Q: The target is a DUF4783 domain-containing protein from a Bacteroidota bacterium, and the binder is a nanobody. Residues are numbered sequentially along each chain as shown, not by an antibody scheme.
Target sequence: MIIFYLAPGDKIKFYMGRVIKYLGVAILLGYGVSIWAEDGLPVLPGEVISAMKSGNASLLARYFNSSIELEIMGKDAIYSKSQAEMIMKDFFSKNSPVNFTVRFEGGPENARYAVGTLATSRGNYRVNILIKDNLIHQLRIDRE
Starting nanobody: EVQLVESGGGLVQAGGSLRLSCVASGITFRPFYMAWYRQPPGNERDWVATIANRIKVYADSVKGRFTVSRDNAKNTLYLQMNSLEPEDTATYYCWDGEHVIWGQGTLVTVSS
The structures are computed, not measured, and every effect on binding is likewise a prediction, taken from how a structure prediction model rates the interface. The first round is a single change in the nanobody's CDR1, Tyr33 to Arg. What does it do?

A: Predicted binding is much weaker, so the starting design stays the incumbent. In that design, the Tyr33 side chain hydrogen-bonds to the backbone of the target's Ala111 and packs against Ala111, Tyr113 and Leu130. With Arg33 the model finds no placement it trusts, so there are no new contacts to read. A likely reason is that a charged, flexible chain is a poor substitute for an aromatic ring among these partly greasy neighbors.

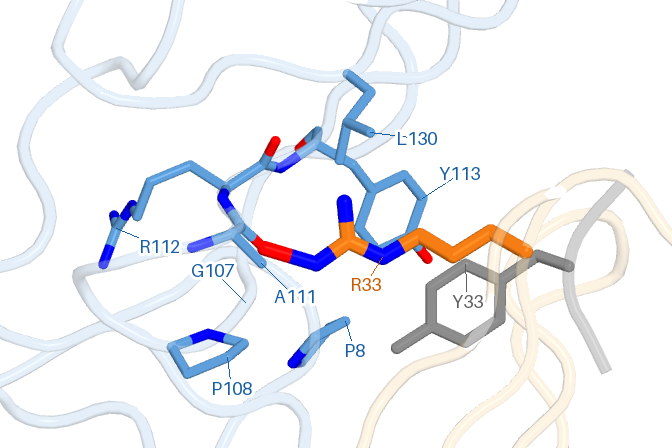
Tyr33 to Arg in close-up, with the old side chain in gray, the new one in orange and target residues including Ala111, Tyr113 and Leu130 in blue. Only one of the repeated predictions is pictured each time, with dashes for its possible hydrogen bonds; the text counts only contacts that most of the models share.

Q: The next round moves to CDR2, with Ala52 to Asp. How does a small acidic side chain fare there?

A: It is computed to be strongly unfavorable, and the incumbent is unchanged. Ala52 is a small residue resting on the target's Leu130. The Asp52 variant has no reliable predicted pose, so its contacts can't be compared. The probable problem is a charge placed where the incumbent has a small nonpolar contact.

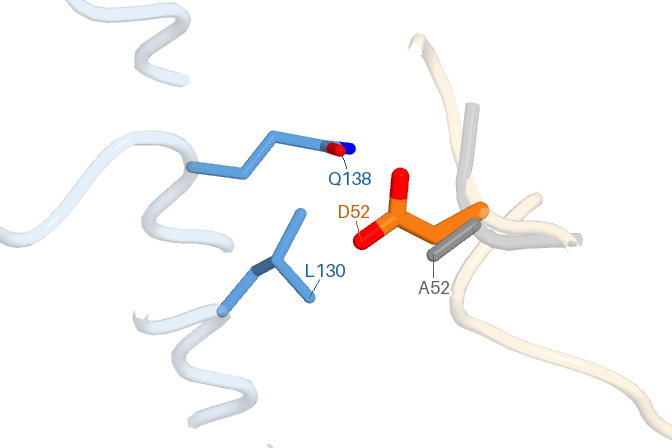
Ala52 to Asp, laid onto the earlier design's pose, with the target's Leu130 and Gln138.

Q: Two CDR3 changes come together in this round: Trp95 to Met and Gly97 to Tyr. What happens?

A: Predicted binding is weaker, and neither change is kept. Trp95 packs on the target's Phe104, a contact Met95 almost entirely loses. Gly97 gives a backbone hydrogen bond to the target's Tyr113; Tyr97 instead stacks its bulk on Phe104 and Tyr113. The binder also shifts, and Phe32 loses its packing on the target's Asn128 and Ile129. One plausible reading is that the new ring doesn't repay what the shift costs, but the pair can't be separated.

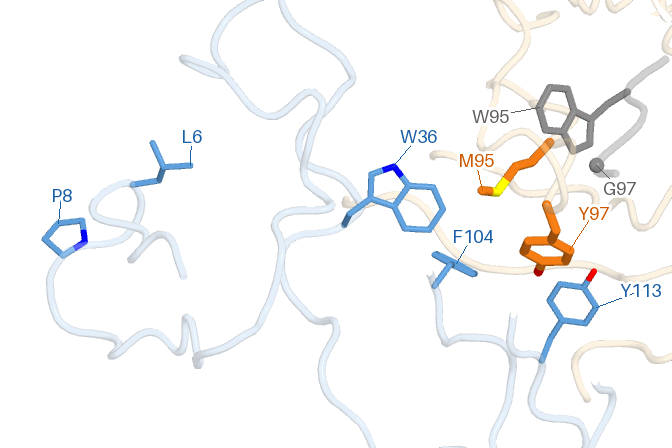
Trp95 to Met and Gly97 to Tyr, near the target's Phe104 and Tyr113.

Q: Gly97 to Tyr appears again, this time with Arg30 to Ile in CDR1. Does the different partner matter?

A: The pair is predicted to be deleterious, so the incumbent stands. Arg30 makes a backbone hydrogen bond to the target's Arg140, although its positive charge also lies near that arginine's. Ile30 has no lasting contact with the target. Tyr97 packs on the target's Tyr113, but the backbone hydrogen bond from position 97 is gone again. The pose moves, and both Phe32 and Ala52 lose their packing on Leu130. Arg54 gains a salt bridge with the target's Asp76, evidently not enough to compensate.

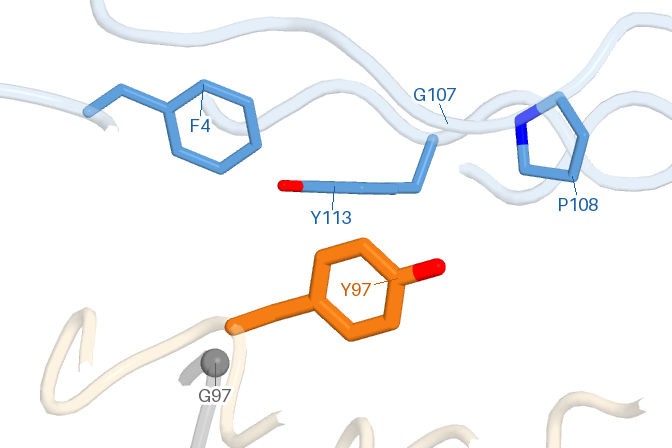
Gly97 to Tyr, with target residues including Gly107, Pro108 and Tyr113.

Q: This round pairs Ala52 to Tyr in CDR2 with Gly97 to Asp in CDR3. Where does it land?

A: Predicted binding falls sharply, and the incumbent remains. Before the changes, Ala52 touches the target's Leu130 and the Gly97 backbone bonds to Tyr113. Afterwards neither residue has a confidently predicted position. Too much bulk at 52 could be part of the trouble, but the round doesn't show which change does the damage.

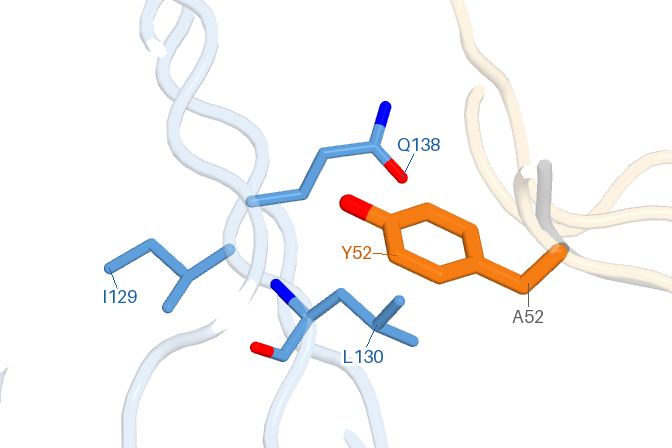
Ala52 to Tyr, laid onto the earlier design's pose, with the target's Ile129, Leu130 and Gln138.

Q: Back to CDR1 for Tyr33 to Phe, which keeps the ring and drops the hydroxyl. Is the hydroxyl needed?

A: It seems to be: the change is computed to be unfavorable, and Tyr33 stays. Phe33 still packs on the target's Tyr113, but the hydrogen bond to the Ala111 backbone is gone, as is the packing on Ala111 and Leu130. The pose shifts, and Glu98 no longer packs on the target's Asn128. The simplest inference is that an aromatic ring alone doesn't replace tyrosine's polar contact.

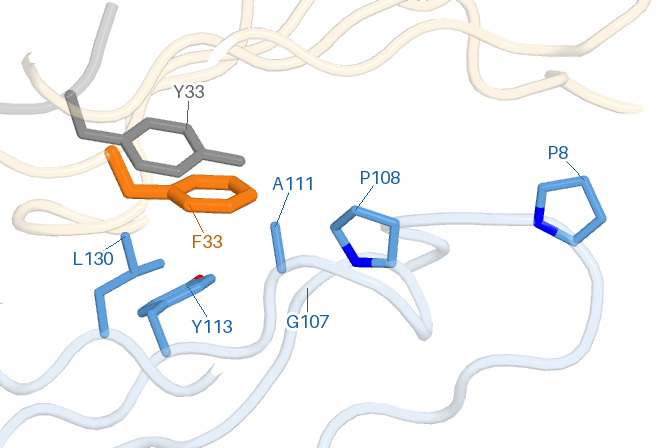
Tyr33 to Phe, with target residues including Ala111, Tyr113 and Leu130.

Q: Val57 to Ile, in CDR2, adds a single carbon to a nonpolar side chain. What is its effect?

A: Predicted binding is stronger, and Ile57 joins the incumbent. Val57 already packs on the target's Asn110 and Ala111. Ile57 keeps both contacts and adds Lys132, while its neighbor Ile55 picks up packing on Gln138. The slightly longer side chain probably covers a little more of the target's surface.

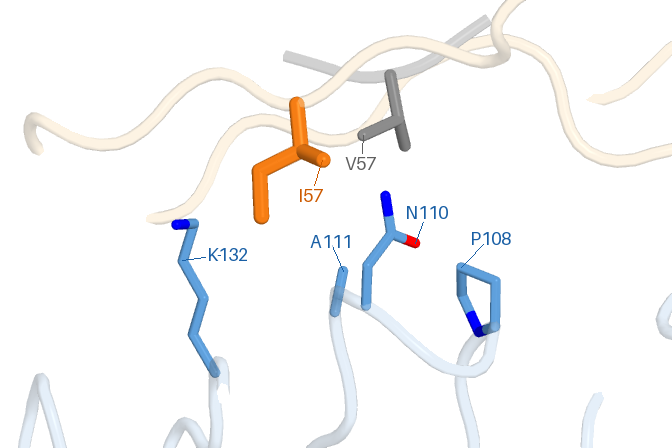
Val57 to Ile, with the target's Pro108, Asn110, Ala111 and Lys132.

Q: With Ile57 in place, two neighboring CDR1 residues change at once: Phe32 to Trp and Tyr33 to Thr. How does that turn out?

A: The pair is predicted to be deleterious, and neither change is carried forward. Phe32 packs across the target's Asn128, Ile129, Leu130, Gln138 and Arg140; Trp32 reaches Glu71 but keeps only Asn128 and Arg140 of that set. Thr33 retains packing on Tyr113 and loses the hydrogen bond to the Ala111 backbone. The pose shifts, and Ala52 comes away from Leu130. Lost nonpolar coverage fits the result, though the two changes can't be judged apart.

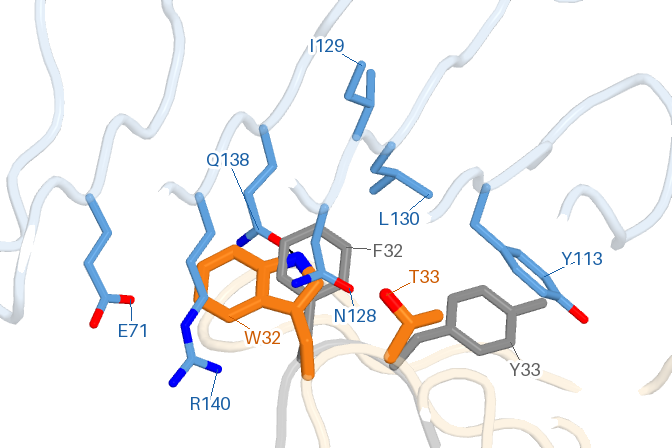
Phe32 to Trp and Tyr33 to Thr, with target residues including Glu71, Tyr113, Leu130 and Arg140.

Q: Ile55 to Trp puts a large aromatic side chain into CDR2. Does the extra surface help?

A: No, predicted binding is weaker, and Ile55 remains. Trp55 holds on to the target's Leu130 and His137 and exchanges Gln138 for Lys132. Meanwhile Ile57 loses its own packing on Lys132. The large ring may simply be crowding its neighbor, taking over a contact rather than adding one.

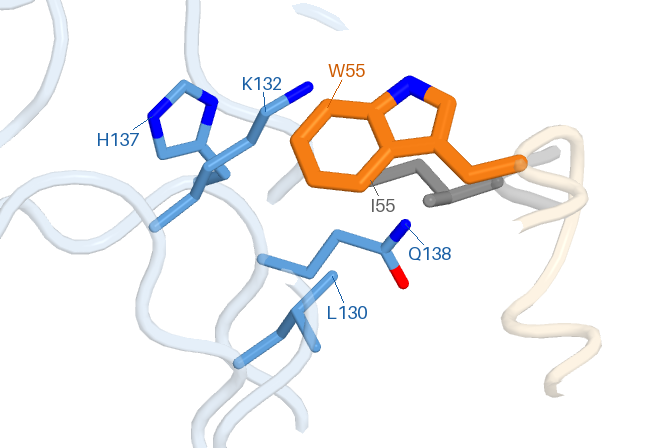
Ile55 to Trp, with the target's Leu130, Lys132, His137 and Gln138.

Q: This round combines Phe29 to Arg in CDR1 with Asn53 to Gly in CDR2. One adds a charge and the other removes a side chain. What is the outcome?

A: Together they are predicted to be beneficial, and both enter the incumbent. Phe29 has no steady contact with the target, whereas Arg29 forms salt bridges with the target's Glu71 and Asp142, despite sitting near the like-charged Arg140. Gly53 gives up Asn53's hydrogen bond to Glu69 and makes only slight contact. The pose shifts, letting Arg30 form a salt bridge with Asp76 and the Arg54 backbone bond to Glu69. Added positive charge facing acidic residues is a reasonable explanation, but the gain belongs to the pair.

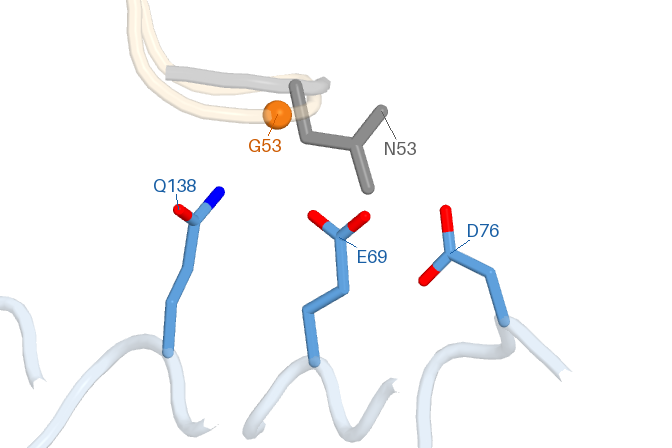
Asn53 to Gly, with the target's Glu69, Asp76 and Gln138.

Q: Against that new incumbent, Tyr33 to Leu offers a nonpolar side chain with no ring. Can it stand in for tyrosine?

A: It is computed to be unfavorable, so Tyr33 is retained. Leu33 packs on the target's Tyr113 but has neither the hydrogen bond to the Ala111 backbone nor the packing on Ala111 and Leu130. With a shifted pose, Arg30 loses its salt bridge to Asp76 and Ala52 its contact with Leu130. As with Phe33, greasiness without the polar group appears insufficient.

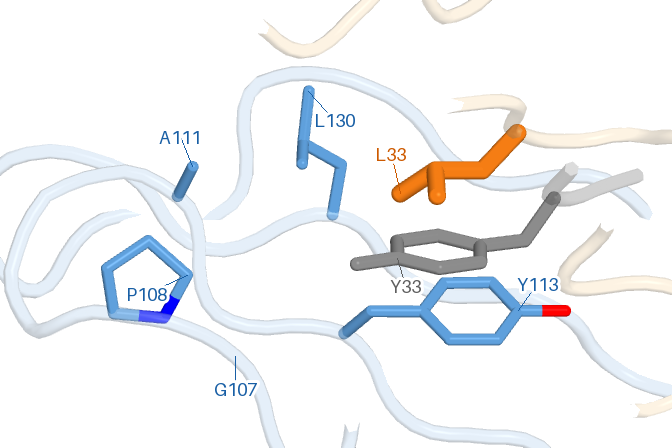
Tyr33 to Leu, with target residues including Ala111, Tyr113 and Leu130.

Q: In CDR3, Val100 to Pro swaps in a more rigid residue. Does the interface notice?

A: Overall, barely: the change is predicted to be neutral, and the incumbent keeps Val100. Both residues pack on the target's Phe104. Elsewhere the pose shifts. Arg29 loses its salt bridge with Asp142 and Arg30 its bridge with Asp76, while the Pro31 backbone gains a hydrogen bond to Arg140. These gains and losses may roughly cancel.

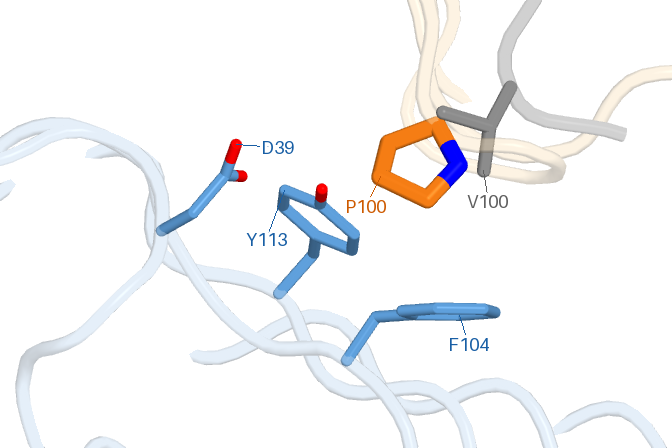
Val100 to Pro, with the target's Asp39, Phe104 and Tyr113.

Q: Position 55 returns with Ile55 to Thr, which is smaller and more polar. What does the model make of it?

A: It sees no clear difference, so Ile55 stays for now. Thr55 keeps packing on the target's Leu130 but leaves His137 and Gln138. In the shifted pose, Arg30 loses its salt bridge with Asp76, while the Arg29 side chain gains a hydrogen bond to the backbone of the target's Arg143. Losing side-chain contacts at 55 evidently carries little net penalty here.

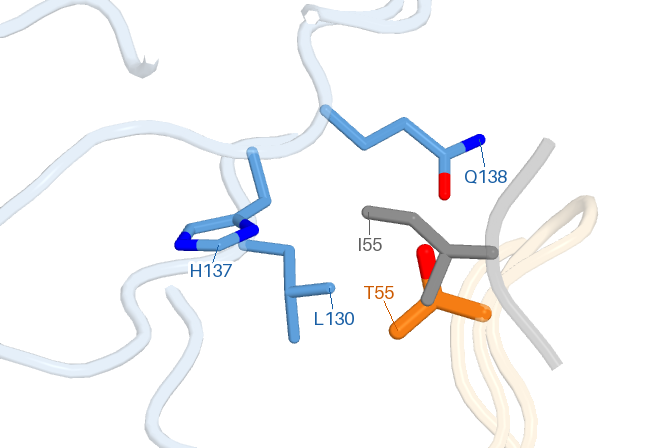
Ile55 to Thr, with the target's Leu130, His137 and Gln138.

Q: Another polar option at the same place is Ile55 to Asn. Where does this one fall?

A: Predicted binding is stronger, and Asn55 becomes part of the incumbent. The contacts don't explain why. Like Thr55, Asn55 packs only on the target's Leu130, without His137 or Gln138. The pose shifts, Ala52 loses its backbone hydrogen bond to Gln138, and Ile57 no longer packs on Lys132. The listed contacts shrink while the prediction improves, so the cause stays open.

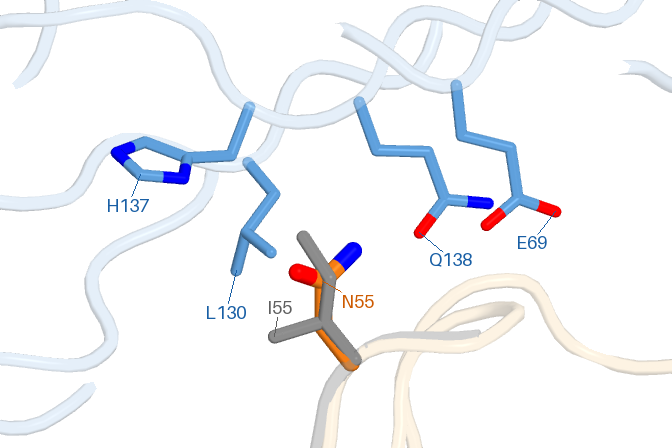
Ile55 to Asn, the old binder laid onto the new pose, with the target's Glu69, Leu130, His137 and Gln138.

Q: Two adjacent CDR1 changes follow: Pro31 to Ala and Phe32 to Glu. What becomes of the incumbent's broad Phe32 contact?

A: Much of it disappears, and the pair is predicted to be deleterious; neither change is kept. Glu32 gains a salt bridge with the target's Arg140 and a hydrogen bond to Gln138, but loses the packing on Asn128, Ile129 and Leu130. Its negative charge also sits near Glu69 and Glu71, a likely source of repulsion. Pro31 touches Arg140 only lightly, and Ala31 has no steady contact. The Gly97 backbone hydrogen bond to Tyr113 is lost too.

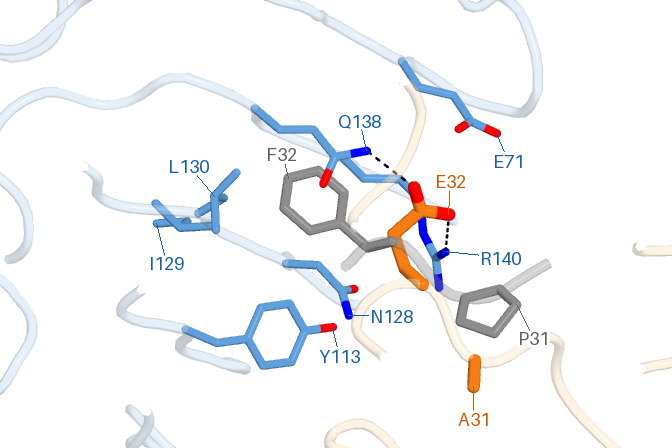
Pro31 to Ala and Phe32 to Glu, with target residues including Glu71, Leu130, Gln138 and Arg140.

Q: Thr50 to Pro in CDR2 is now joined by Glu98 to Ser in CDR3. How do they do together?

A: They are computed to be strongly unfavorable, and the incumbent holds. Glu98 forms salt bridges with the target's Arg126 and Arg140 and hydrogen-bonds to Asn128. Ser98 makes only faint contact with Arg126 and Asn128. Pro50 keeps Thr50's packing on Ala111 and adds Pro108. Losing the negative charge opposite two arginines is the likelier cause, though no round isolates it.

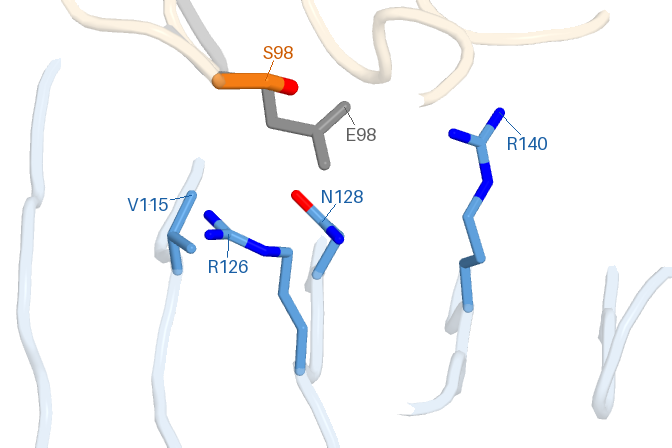
Glu98 to Ser, with the target's Val115, Arg126, Asn128 and Arg140.

Q: Val100 to Ile adds a carbon in CDR3. Does it pay off here?

A: The change is predicted to be neutral, and Val100 stays. Ile100 packs on the target's Phe104 just as Val100 does. Ile57 gains packing on Leu130, while Glu98 loses its hydrogen bond and packing to Asn128. The extra carbon brings no new contact of its own.

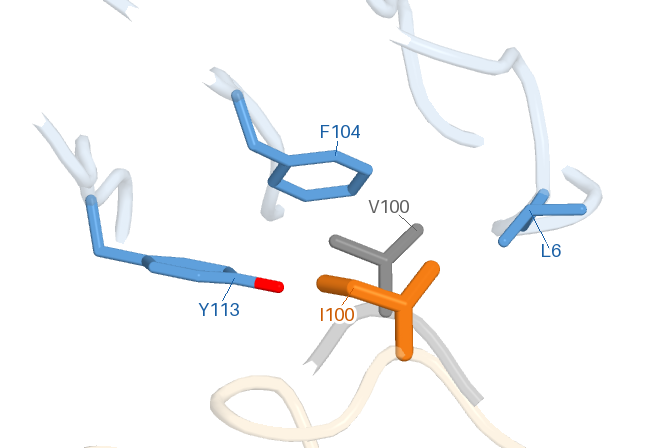
Val100 to Ile, with the target's Leu6, Phe104 and Tyr113.

Q: Which design stands at the end?

A: The best is the incumbent carrying Phe29 to Arg, Asn53 to Gly, Ile55 to Asn and Val57 to Ile. Its predicted binding is far stronger than the starting design's.
Final nanobody: EVQLVESGGGLVQAGGSLRLSCVASGITRRPFYMAWYRQPPGNERDWVATIAGRNKIYADSVKGRFTVSRDNAKNTLYLQMNSLEPEDTATYYCWDGEHVIWGQGTLVTVSS

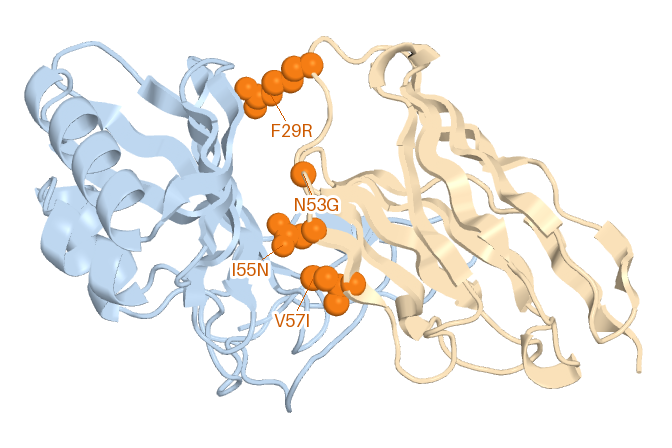
The whole final complex, target in pale blue and nanobody in pale orange, with the side chains that differ from the start as orange spheres.

Q: What, then, does this target want from a binder?

A: The predictions favor tyrosine at position 33, able both to pack on Tyr113 and to hydrogen-bond to the Ala111 backbone. Arg, Phe and Leu are each worse there, and so is Thr in a paired change. Beside it, Phe32 suits the surface around Ile129 and Leu130; Trp and Glu both do worse, though each arrives with a second change.

In CDR2, position 52 favors a small, uncharged residue against Leu130. Asp fails alone, and Tyr fails alongside a change at 97. Position 57 favors Ile over Val. Position 55 favors Asn, accepts Thr about as well as Ile, and disfavors bulky Trp.

Charge should match the target's own. Its acidic Glu69, Glu71, Asp76 and Asp142 face Arg29, Arg30 and Arg54 in the final model, while its Arg126 and Arg140 face Glu98. The support is indirect: Arg29 improves the prediction only together with Gly53, and Glu98 is replaced only together with Thr50.

In CDR3, Gly97 is best left alone, since every combination that replaces it is worse, though none tests it singly. Trp95 packs on Phe104, and its one replacement also comes in a pair. Position 100 is forgiving: Val, Ile and Pro all pack on Phe104 with similar predicted results.

What to avoid is charge or bulk at 52, loss of tyrosine's polar group at 33, and a large ring at 55.